User: The target is a carboxypeptidase regulatory-like domain-containing protein from Hyphomicrobiales.

Target sequence: MSDERILHHGRVTDRHGAGVGNALVYVVQGTASTPEIAVKCDAAGHFRLALPPGHFRIEARSMAGAIGATEFEASRDDERIAIILDE

Starting minibinder: DLARLDYRATVREIDGSGRYNITVAARLTFGDATEPVTMRVFDVPRAEVGDRIAAVRGILERKLERFAAQQ

In silico complex, binder last:
Amino acid sequence: MSDERILHHGRVTDRHGAGVGNALVYVVQGTASTPEIAVKCDAAGHFRLALPPGHFRIEARSMAGAIGATEFEASRDDERIAIILDE
Amino acid sequence: DLARLDYRATVREIDGSGRYNITVAARLTFGDATEPVTMRVFDVPRAEVGDRIAAVRGILERKLERFAAQQ
Repeated sequence: MSDERILHHGRVTDRHGAGVGNALVYVVQGTASTPEIAVKCDAAGHFRLALPPGHFRIEARSMAGAIGATEFEASRDDERIAIILDE
Repeated sequence: DLARLDYRATVREIDGSGRYNITVAARLTFGDATEPVTMRVFDVPRAEVGDRIAAVRGILERKLERFAAQQ
């Protein structure tokens, strides 16, 4: 049983593929415990999120209040998290 | 109304830097069920503190919805 968290890279974009800066990214629910931290993405929408192995619902919320979500399977591999905001 | 979100935000400046760490401690309630939740945002410029607290409240409201649906 592993509690090790792996840093996963991701990006927040709008429905047109443009990066959305300064959005907050956070875990809503998952199969393992995660820190209760909302990380800020950079101006181009890039972020890093540390996750243990498991299945997670991850949301992003822009400063304007737009929300997007994705279901992500976290593993030892450095797979990328893609979140598209629902404008 | 069975669903309720109670929360308290704490804002602390990082070593006089003009940048802040925000901690929002909350309690999600649905009927008799309760769950404590904490959400933190680090390294926030002073001008954004209010907006970031509001964003965290929105996040916690979504968590309350999911908590209520599981009861």

All structures and outcomes here are predicted rather than measured, and real binding may differ.

What does K63R do in the binder's first helix?

Model: Computed binding goes up, and this mutant becomes the incumbent. K63 hydrogen-bonds to the backbone of target V27, whereas R63 finds no lasting partner here. Elsewhere, binder R52 settles against target N22 and binder M39 leaves target I37. These shifts do not clearly explain the gain.

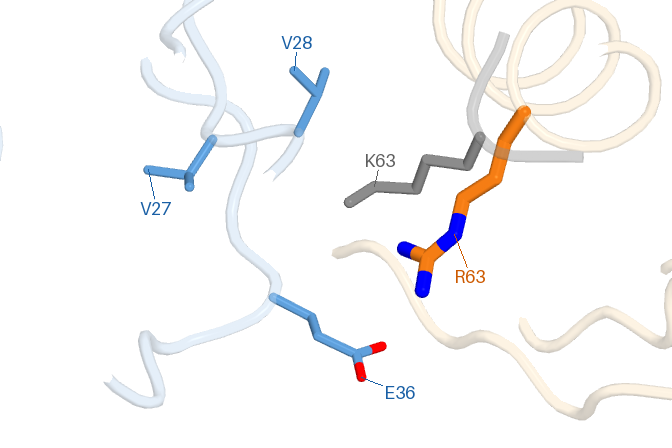
K63R near target V27, V28 and E36, with the old side chain gray, the new one orange and target residues blue. In every panel, a dashed line is a polar contact in that particular model; only those that persist from model to model count as bonds in the text.

User: What about R62K next door?

Model: The modelled interface deteriorates, so R62 stays. The arginine forms a salt bridge with target E59 and rests against target I67, despite the target's positive R61 nearby. Lysine holds neither contact, suggesting that arginine's reach and broad guanidinium group matter beyond charge.

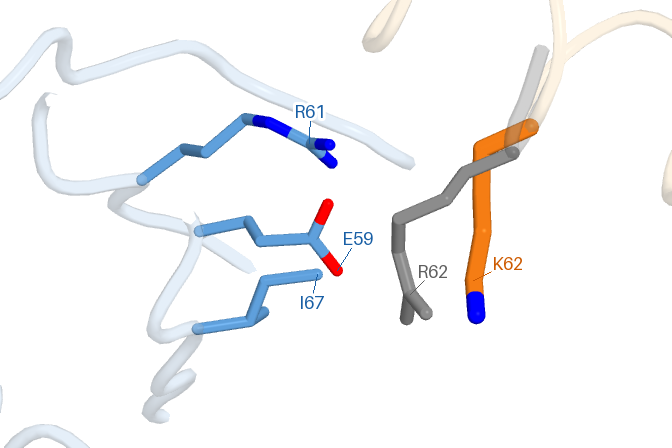
R62K with target E59, R61 and I67.

User: And F42M in strand 3 with G58Y in the helix?

Model: Computed binding drops sharply, and both are discarded. In the incumbent, F42 lies against target I37 and G58 grazes target R61. The mutant cannot be placed reliably. Tyrosine may crowd the interface, or the phenyl ring may be missed.

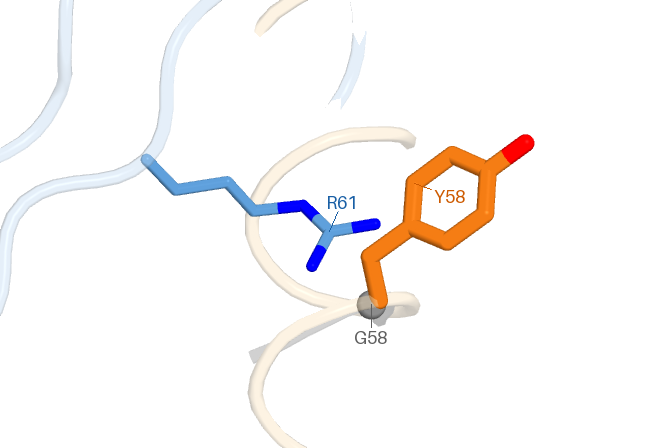
G58Y, laid onto the earlier design's pose, beside target R61.

User: How does R19H in strand 2 fare?

Model: It is about level by the score and is not kept. Histidine removes a positive charge near target K40 but makes no stable contact, so that repulsion seems to cost little.

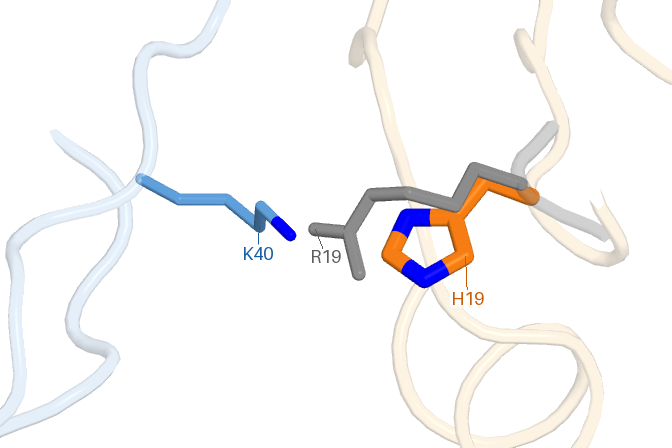
R19H with target K40.

User: What about V11A in strand 1 with Q70A in the helix?

Model: The modelled interface improves, and both mutations join the incumbent. Neither position steadily touches the target before or after, so contacts cannot explain the gain or assign it to either alanine.

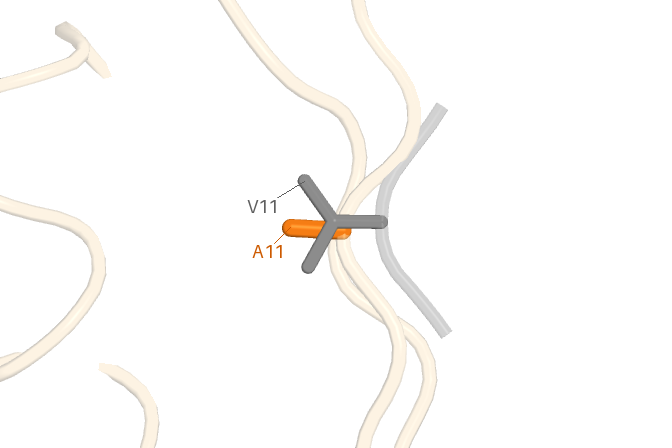
V11A, with no target residue close enough to draw.

User: What happens with R40F in strand 3 plus R62K?

Model: This mutant is far inferior by the score and is dropped. The incumbent's R40 pairs its backbone with target E36 and A38, while R62 engages target E59 and I67. No dependable bound arrangement emerges for the mutant. R62K is already unfavorable alone, and R40F may add to the damage.

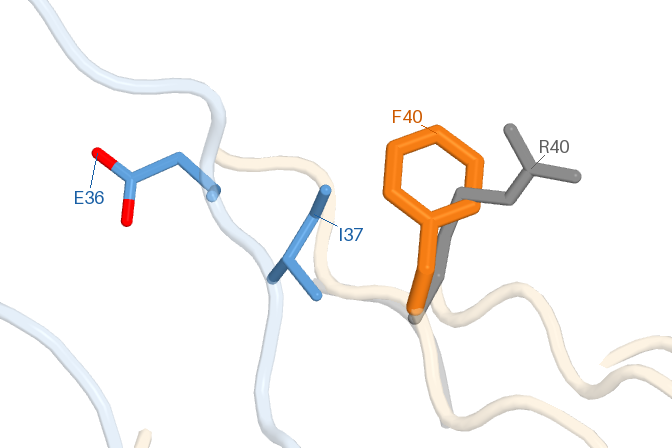
R40F with target E36 and I37.

User: And A33L with F42P, both in strand 3?

Model: Computed binding falls steeply, so the incumbent stands. Position 33 has no lasting contact either way. P42 still meets target I37, but binder R52 loses target M63. Proline lacks a backbone NH and may distort the pairing strand, though leucine could also contribute.

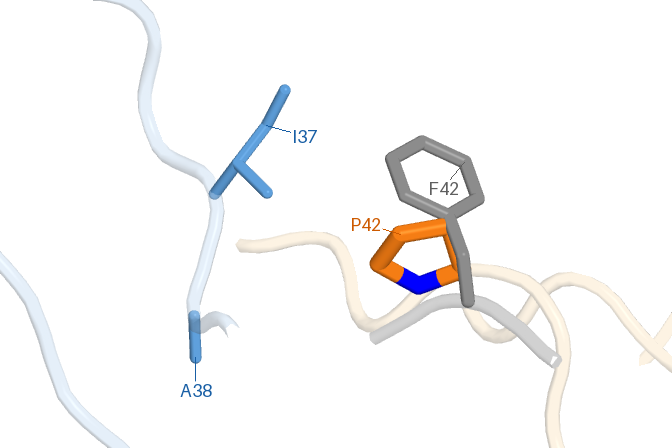
F42P with target I37 and A38.

User: What do T38Y in strand 3 and R52F in the helix do?

Model: The modelled interface improves greatly, making this the incumbent. Y38 leans on target E36, which threonine only brushes. F52 gives up a hydrogen bond to the backbone of target N22 but still covers target N22, L24, K40 and M63, now without a like charge beside K40. A neutral ring plausibly suits this partly greasy patch. Binder D43 also gains a backbone hydrogen bond to target K40, and binder A55 replaces D51 against target M63. This mutant alone cannot divide the credit.

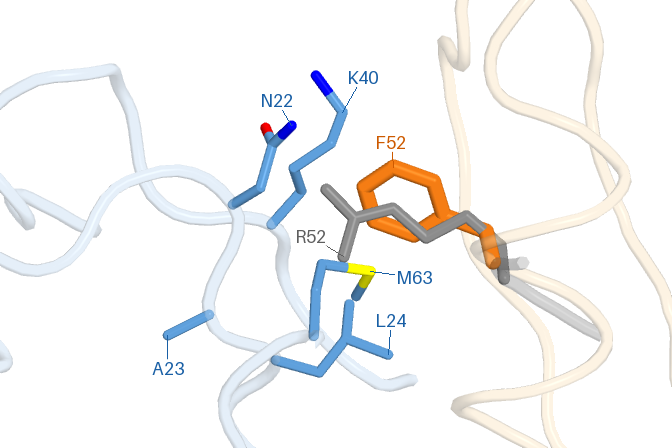
R52F with target N22, A23, L24, K40 and M63.

User: How about D51Y and A55W in the helix?

Model: Computed binding goes down heavily, and neither is retained. In the incumbent, A55 sits against target M63 and D51 skims it. The mutant's placement is too uncertain to read contacts from; there may be no room for so much aromatic bulk.

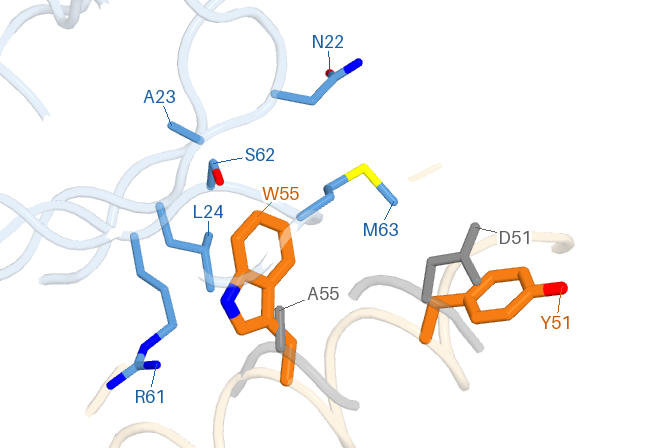
A55W and D51Y with target N22, A23, L24, R61, S62 and M63.

User: What does M39H do in strand 3?

Model: The modelled interface deteriorates badly, so M39 remains. Methionine nestles against target Y26 and A38. Histidine leaves Y26, touches target I37 and A38, and hydrogen-bonds to the A38 backbone. Binder V24 and V37 now reach target I37, and binder E48 forms a salt bridge with target K40. However, target E36 loses both its packing with binder Y38 and its backbone bond with binder R40. The polar ring seems to shift the binder, and the added contacts do not compensate.

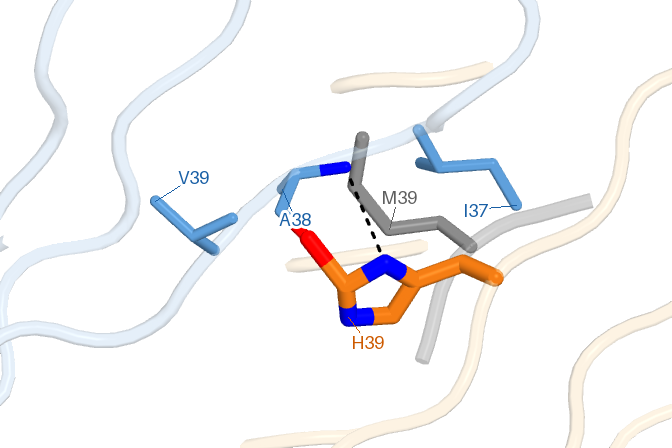
M39H, with the old binder laid onto the new pose, near target I37, A38 and V39.

User: And Y38T together with E48D in the helix?

Model: Computed binding hardly moves, and the incumbent is unchanged. Threonine gives up most of the contact with target E36, and D48 loses a faint touch on target N22. Unless the two effects cancel, this points to R52F as the main source of the earlier gain.

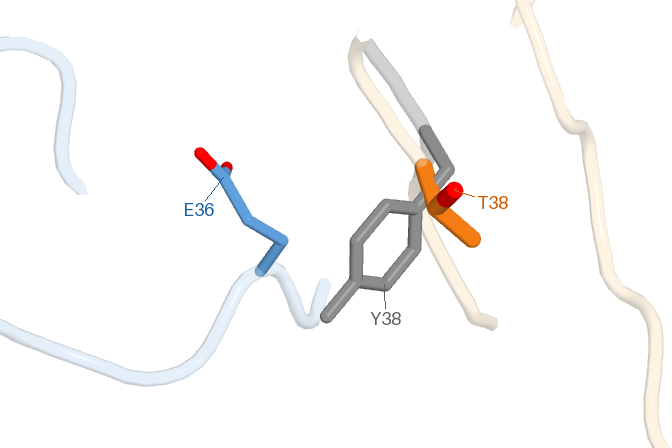
Y38T with target E36.

User: What does R19H do on the current incumbent?

Model: The modelled interface is again much the same, and R19 stays. Histidine removes the like charge near target K40 without finding a partner of its own.

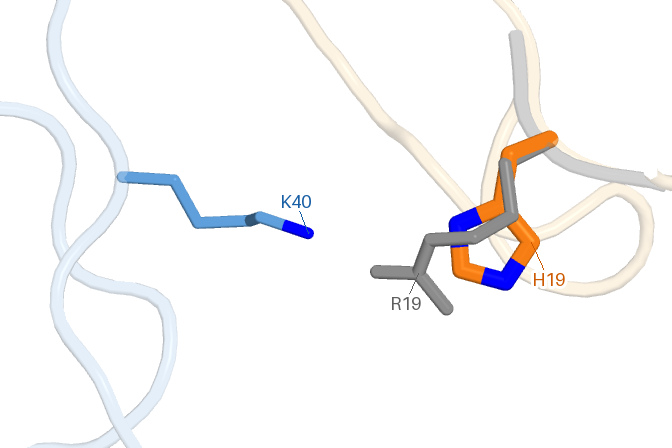
R19H beside target K40.

User: What about M39Y with F52M?

Model: The pair is markedly inferior by the score and is set aside. Y39 keeps target Y26 but loses A38, while M52 keeps target L24, K40 and M63 but loses N22. The backbone bond from binder D43 to target K40 disappears, as does a salt bridge that the incumbent's R63 now makes with target E36. Side-chain shape probably matters, but either mutation could be responsible.

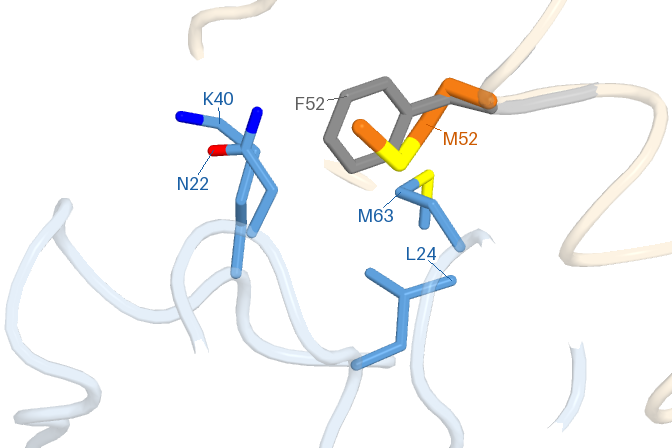
F52M with target N22, L24, K40 and M63.

User: How does Y38T fare with G58A?

Model: Computed binding holds roughly steady, and neither is adopted. Contact with target E36 fades, while the methyl group of A58 reaches target R61. Tyrosine again looks dispensable at 38, and alanine appears to fit at 58.

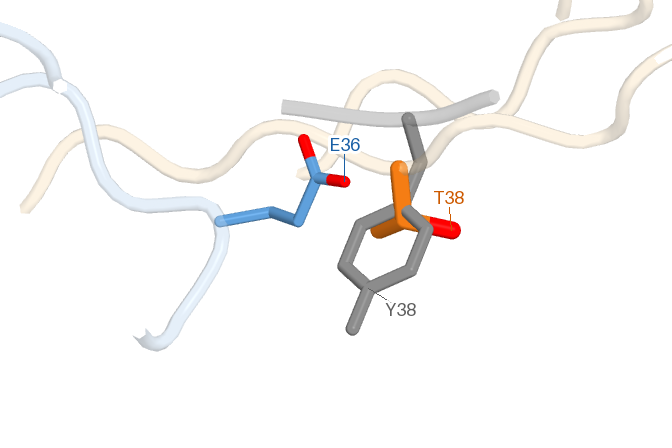
Y38T beside target E36.

User: And E48T?

Model: It roughly ties the incumbent by the score, so E48 stays. Only a glancing contact with target N22 is lost, and it apparently contributes little.

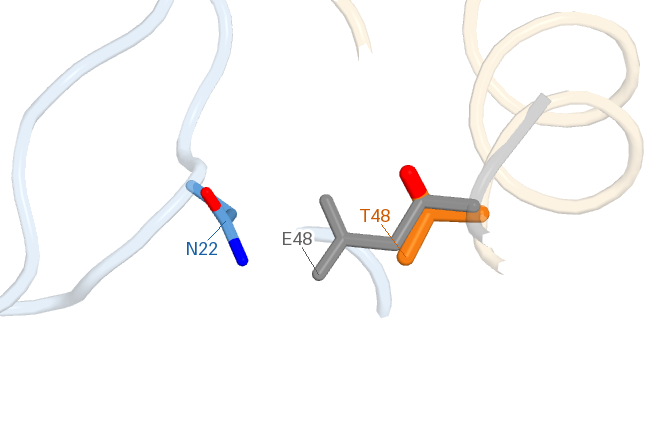
E48T with target N22.

User: What about F42Y with I59S in the helix?

Model: Computed binding plunges, and both are rejected. The incumbent's F42 covers target I37, and its I59 fits against target L24, Y26 and R61. The mutant has no trustworthy placement. Putting a small polar serine into that hydrophobic contact is a likely cause, although F42Y cannot be excluded.

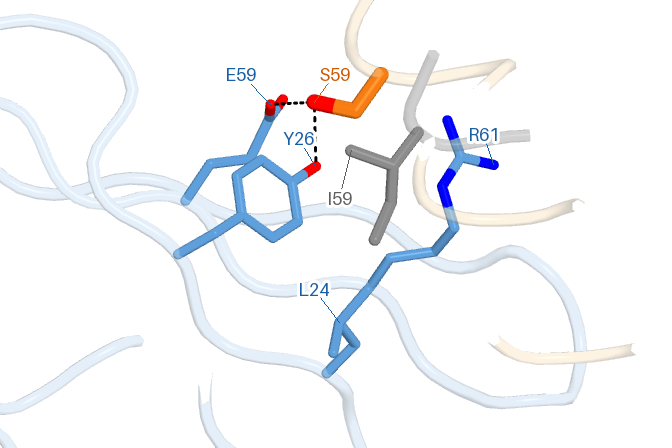
I59S with target L24, Y26, E59 and R61.

User: Which design is best overall, and what does this target want?

Model: The best carries V11A, T38Y, R52F, K63R and Q70A. It is far superior to the start by the score, and its interface is confidently predicted.

Final sequence: DLARLDYRATAREIDGSGRYNITVAARLTFGDATEPVYMRVFDVPRAEVGDFIAAVRGILERRLERFAAAQ

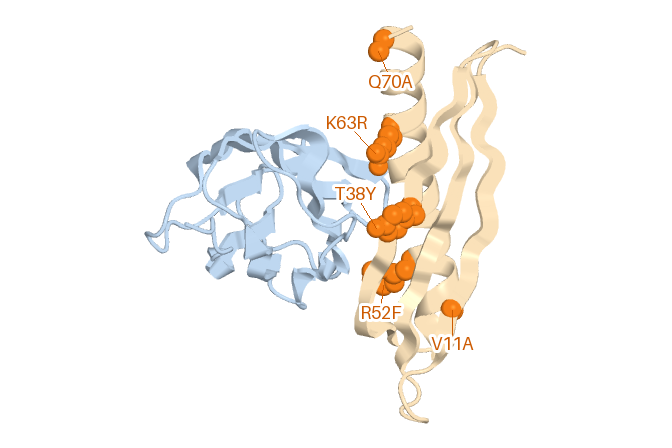
The final complex, with the target pale blue, the binder pale orange and side chains that differ from the start as orange spheres.

The predictions favor a binder strand that bonds through its backbone, from R40 to target E36 and A38 and from D43 to target K40. Along it they favor nonpolar side chains: M39 on target Y26 and A38, V41 on target L24, and F42 on target I37.

On the binder's helix they favor a neutral aromatic at 52 over target N22, L24, K40 and M63, a branched hydrophobic residue at 59, and small residues at 55 and 58. Arginine is preferred to lysine at 62 and 63, which pair with target E59 and E36 respectively in the final model. Binder positions 19, 38 and 48 appear tolerant of the substitutions tried.

The predictions argue directly against histidine at binder position 39 and lysine at 62. Less certainly, because the evidence comes from paired mutations, they disfavor proline in the pairing strand, serine at 59, and bulky aromatics at 51, 55 or 58.